An arginine on a strand of the target, a UPF0237 protein (GXZ25_00305) from a Peptococcaceae bacterium, brings a positive charge to a largely hydrophobic site. The binder is a nanobody, numbered sequentially along its chain. Every structure and binding effect here is computed, not measured.

Target: MLSQIDPKEPRGSRIIVTVIGPDRVGIIAGVAQVLASNKINILDISQTILQEFLVMIMVADMSGSTVDLLTLKDSLDKKGLDLGVRIEALHEDAFNFMHRI

Starting nanobody: QVQLQESGGGLVQSGGSLRLSCAASRNISDFQLMGWYRQAPGNQRELVASIFDDGGANYVDSVKGRFTISRDIAENTVYLQMNSLNPEDTAVYYCKGIRIAFLDVYDYWGKGTQVTVSS

Computed backbone of the complex, before any changes:
Amino acid sequence: MLSQIDPKEPRGSRIIVTVIGPDRVGIIAGVAQVLASNKINILDISQTILQEFLVMIMVADMSGSTVDLLTLKDSLDKKGLDLGVRIEALHEDAFNFMHRI
Amino acid sequence: QVQLQESGGGLVQSGGSLRLSCAASRNISDFQLMGWYRQAPGNQRELVASIFDDGGANYVDSVKGRFTISRDIAENTVYLQMNSLNPEDTAVYYCKGIRIAFLDVYDYWGKGTQVTVSS
């Protein structure tokens, strides 16, 4: 199975998907459907509920993906509108740079 | 050492308006979400309105059409414009910010500002 490449590859196969918004039924399932339909494997999920808001951080592997990150971001944006949440996706290195303390 | 500071509370007659401000010690574009909560005596703190880092706003049903959340990045401030106030809006109003850093989630609260609406 060639759904994942060496994480040391310069192209970067890992992305971080963040979701923030009102906690409601179907958020995890909705985001997972977008990722699965593009052959993107979810490696880890963490979530926190902060007084009615869900914050979810997913680590995913795009090595098997048939779409690029820009196309994926567009799909996730549309899903976010449907779910009433803000969804963002970045390559792991870009995410770490932009979300520093 | 992120600090949120509310201002603009006070006493107002029913039907009146107030504008709350929440000044942040950190660039407000660094928060993925900012919002306003309120707590009346004897009640739990409840969400009022929220605004995402892209400017998208959300409101609870009881304030839709009367309250508007906004932000001014240059002033580093989030606002809550409250119109058509009624006595049921009387509460301490709190500013909240949510920030994601290094795969951790941080939330920050202001100290609150009192809003009292007389009949």

Each candidate makes one or two swaps in the baseline, the best nanobody so far.

## Candidate 1

Q: Is G56R, in CDR2, predicted to favour binding?

A: Yes, strongly. Glycine has no steady contact, whereas arginine packs against the target's L81 and hydrogen-bonds to the backbone of its V85. A long side chain with a hydrogen-bonding tip seems to suit this spot. G56R enters the baseline.

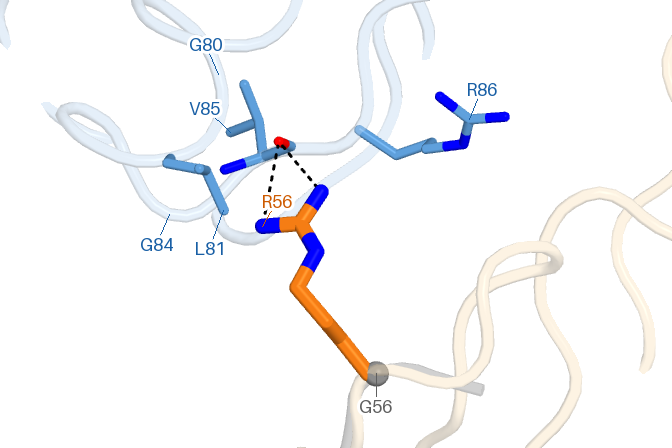
G56R, with the old residue gray, the new orange, and target residues including L81 and V85 blue. Dashes in these pictures mark polar contacts in a single prediction; the description keeps to bonds found in a majority of the models.

## Candidate 2

Q: What affinity change is expected from R99K, in CDR3?

A: None to speak of. Lysine keeps the positive charge and the hydrogen bond to the backbone of target R100. The baseline stays.

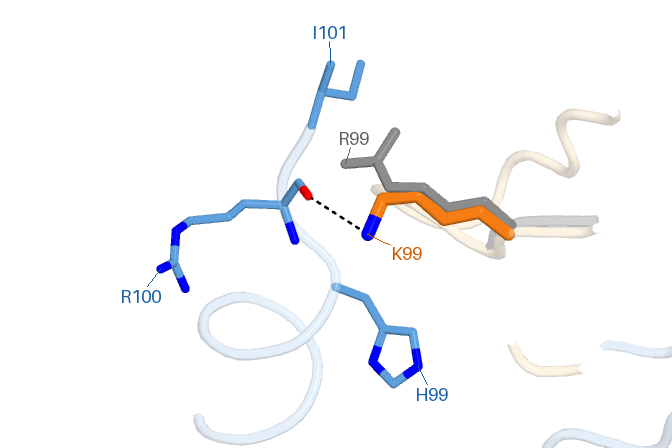
R99K beside target H99, R100 and I101.

## Candidate 3

Q: Does F52N, in CDR2, raise, lower or preserve predicted binding?

A: It lowers it sharply. The phenylalanine rests on target I20, G21, V85 and R86, a surface that small, polar asparagine probably cannot cover. The variant cannot be placed with confidence.

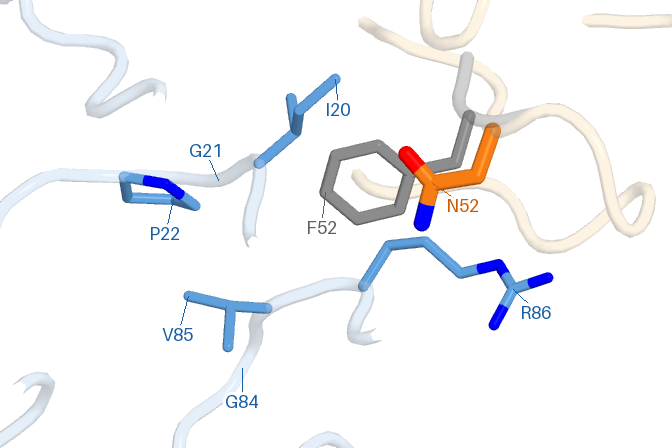
F52N near target I20, G21, V85 and R86.

## Candidate 4

Q: Is R99N a favourable swap in the predictions?

A: It is neutral. The hydrogen bond to target R100 disappears, and the binder's F102 shifts from target R100 and I101 to I16 and F95. Neither that bond nor the charge appears essential.

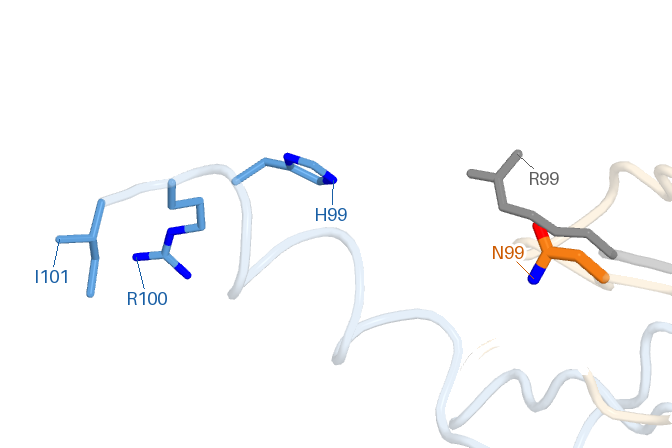
R99N beside target H99, R100 and I101.

## Candidate 5

Q: How is affinity expected to change with R99T and I100N together, both in CDR3?

A: It falls steeply, and no reliable pose emerges. The binder's I100 normally nestles against target T18, V55, I57 and F95. A polar amide may suit that mostly oily patch poorly, though neither swap is tested alone.

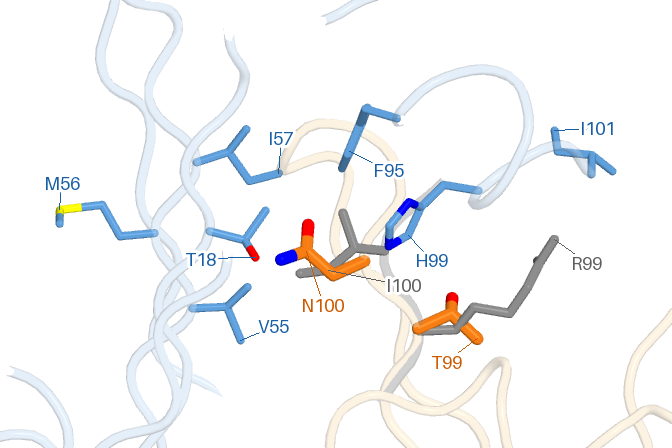
I100N and R99T laid onto the earlier design's pose, near target T18, V55, I57 and F95.

## Candidate 6

Q: Is R56S predicted to raise, lower or preserve binding?

A: To lower it greatly. Serine can hydrogen-bond but is presumably too short here, and both arginine contacts, with target L81 and V85, vanish. The binder's F52 also loses touch with V85.

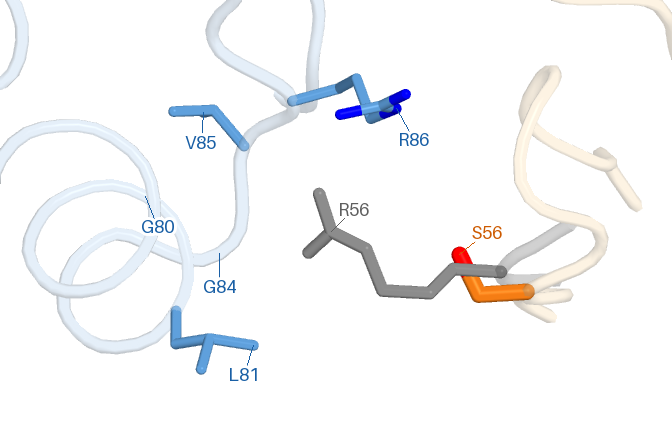
R56S near target L81 and V85.

## Candidate 7

Q: Do the predictions favour F52T combined with R99K?

A: No, the pair is unfavourable. Threonine holds none of the ring's contacts steadily, and the binder's R56 slips off target L81. Lysine keeps its bond to target R100 and is neutral alone, so F52T is the likely cause.

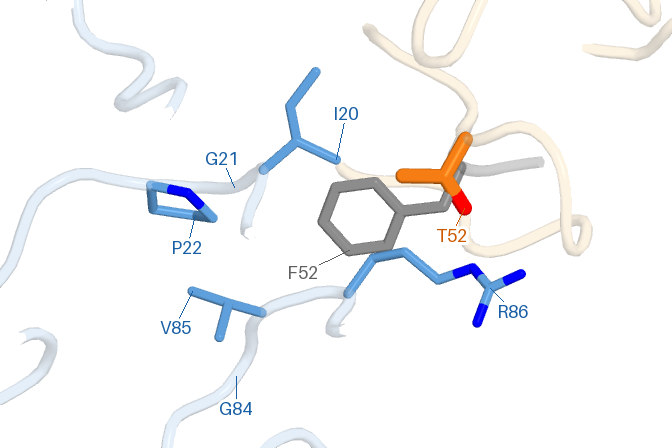
F52T near target I20, G21, V85 and R86.

## Candidate 8

Q: What is the expected affinity change for R99S?

A: Essentially none. Serine gives up the bond to target R100 at no evident cost, again suggesting that this side chain contributes little.

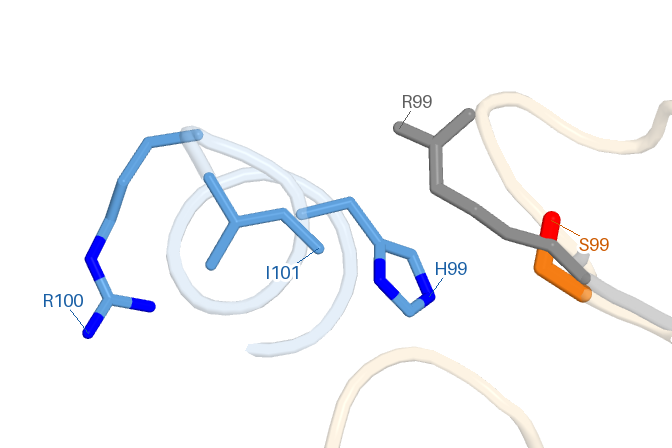
R99S beside target H99, R100 and I101.

## Candidate 9

Q: Does D104V, in CDR3, raise, lower or preserve modelled binding?

A: It preserves it. Aspartate and valine both merely graze target I57, which may be why trading charge for hydrophobicity matters little. The baseline still carries only G56R.

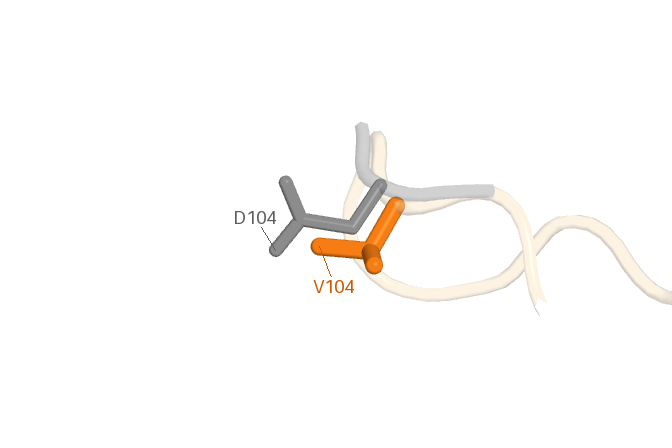
D104V, with no target residue close enough to be drawn.

## Candidate 10

Q: Is L33F, in CDR1, computed to be good for binding?

A: No, it is unfavourable. Leucine touches target I20 and F53, but phenylalanine keeps only F53. The binder's L47 also loses target F53, and its F52 loses V85, suggesting that the larger ring disturbs nearby packing.

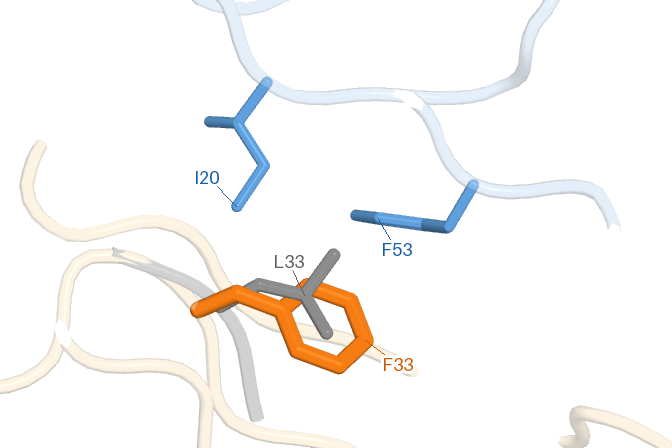
L33F beside target I20 and F53.

## Candidate 11

Q: What should F102G, in CDR3, do to predicted affinity?

A: Increase it. The ring's packing against target R100 and I101 is lost, and glycine only brushes I16, I57, F95 and M98. These contacts do not explain the gain, though glycine may let the loop settle more comfortably. F102G joins the baseline.

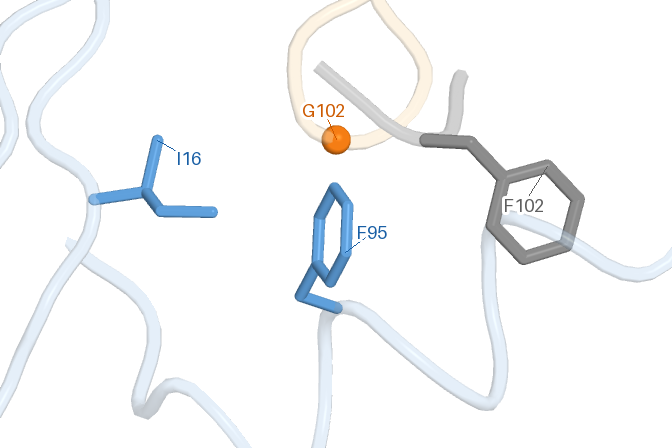
F102G near target I16 and F95, with the old binder laid onto the new pose.

## Candidate 12

Q: Will L33P raise, lower or preserve binding in the predictions?

A: It lowers it severely, leaving the pose uncertain. Proline lacks leucine's reach toward target I20 and F53, and its ring may also distort the binder's backbone.

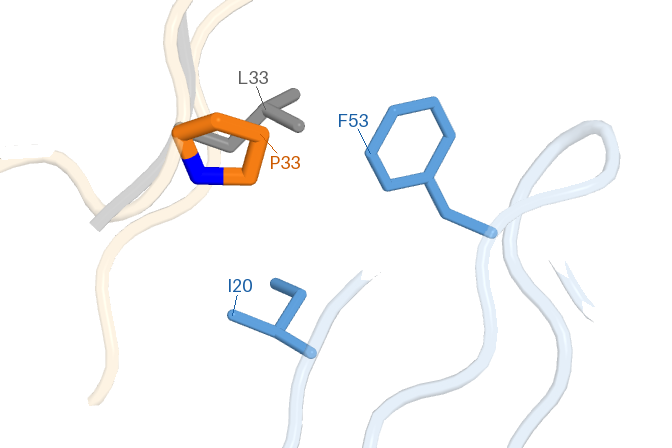
L33P beside target I20 and F53.

## Candidate 13

Q: Is R56F predicted to be a favourable swap?

A: No, it is highly unfavourable, with no dependable pose. Phenylalanine offers bulk but has no side-chain donor for the backbone of target V85. Size alone appears insufficient.

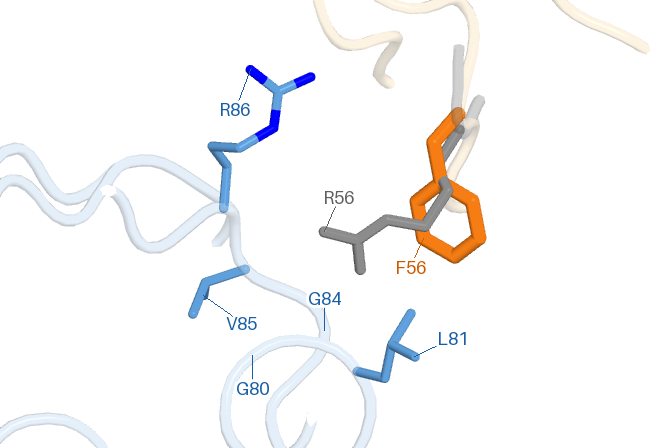
R56F near target L81 and V85.

## Candidate 14

Q: What affinity change is expected when L33R accompanies G102R?

A: A large decrease, and the binder cannot be confidently placed. One swap puts charge by the hydrophobic target residues I20 and F53, while the other restores bulk in CDR3. Either could be responsible.

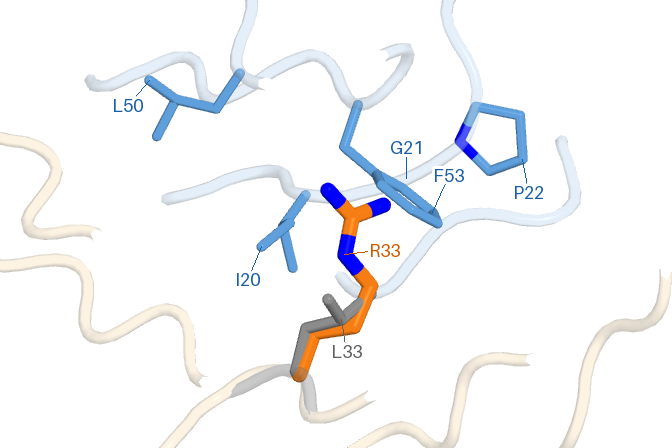
L33R near target I20, L50 and F53, with the variant laid onto the earlier design's pose.

## Candidate 15

Q: Do R26V, in CDR1, and D104S together raise, lower or preserve predicted binding?

A: They raise it. Position 26 loses a faint touch on target I101, and position 104 trades the baseline's hydrogen bond to target H99 for a graze of I57. Elsewhere, the binder's Y37 switches its hydrogen bond from target Q51 to E52, its I98 gains target F53, and its I100 packs against H99. The benefit may come from this resettling, but neither swap can be credited alone. Both enter the baseline.

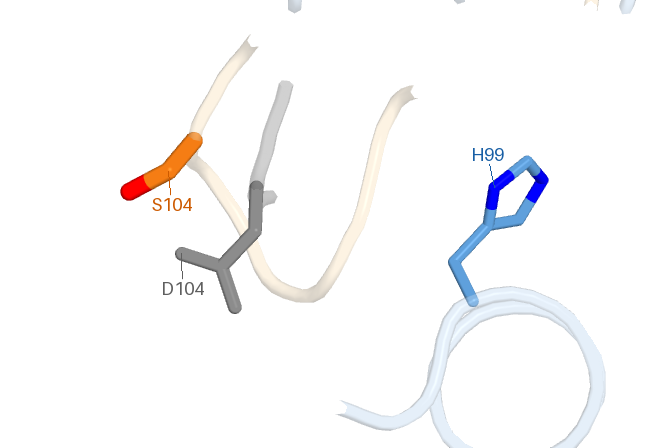
D104S beside target H99.

## Candidate 16

Q: Is R56L with D107Q, in CDR3, expected to favour binding?

A: No, the pair is very unfavourable and yields no trustworthy pose. Leucine cannot make arginine's hydrogen bond to target V85, and glutamine replaces a residue lying against target L50. The result fits the other losses of R56, but the two effects cannot be separated.

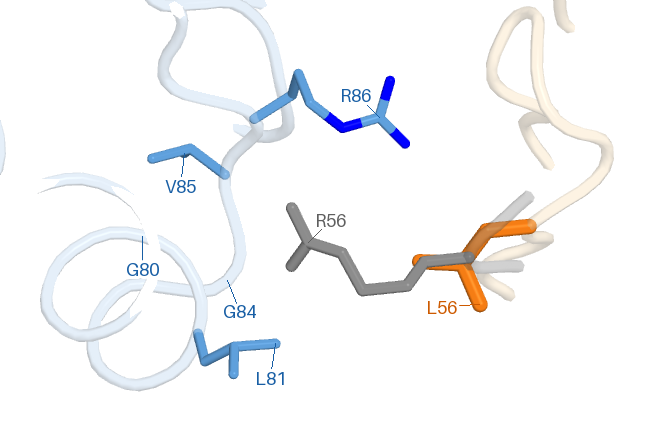
R56L near target L81 and V85.

## Candidate 17

Q: What is the expected affinity change for D54W, in CDR2?

A: A large decrease. Tryptophan packs against target I20 and R86 but forfeits aspartate's salt bridge to R86. The binder's L33 also loses I20, and its F52 loses V85. The added bulk seems a poor trade for the charge pair.

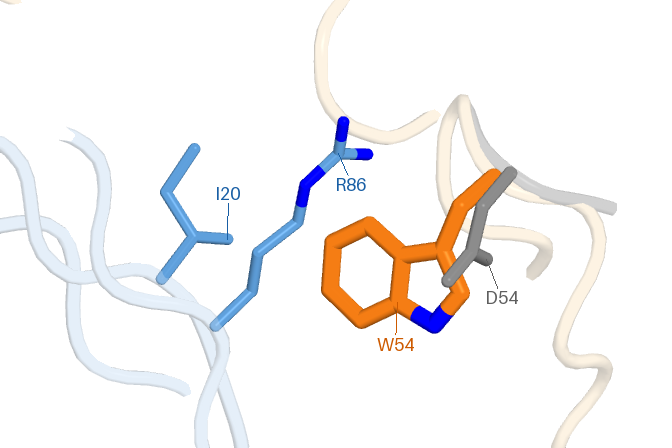
D54W beside target I20 and R86, with the old binder laid onto the new pose.

## What the target wants

The best design is candidate 15, carrying R26V, G56R, F102G and D104S. It is predicted to bind far better than the start, with a confidently modelled interface.

Final nanobody: QVQLQESGGGLVQSGGSLRLSCAASVNISDFQLMGWYRQAPGNQRELVASIFDDGRANYVDSVKGRFTISRDIAENTVYLQMNSLNPEDTAVYYCKGIRIAGLSVYDYWGKGTQVTVSS

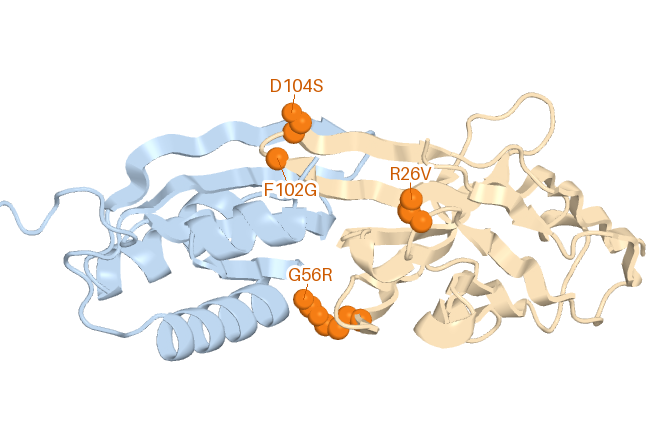
The final complex, with the target pale blue, the binder pale orange and side chains that differ from the start as orange spheres.

The predictions favour hydrophobic side chains that fit the target's strands: the binder's L33 against target I20 and F53, and its F52 over I20, G21, V85 and R86. The binder's I98 and I100 extend this packing toward target L50, V55 and F95, though neither is tested alone.

Beside that core, they favour acidic partners for target R86, supplied by the binder's D53 and D54, and arginine at binder position 56 to reach target L81 and the V85 backbone. In CDR3, glycine is preferred to phenylalanine at 102, while 99 tolerates lysine, asparagine or serine. V26 and S104 are supported only as a pair.

The predictions argue against shortening R56 or making it hydrophobic, putting a small polar residue at binder position 52, placing phenylalanine or proline at 33, and trading D54's charge for bulk.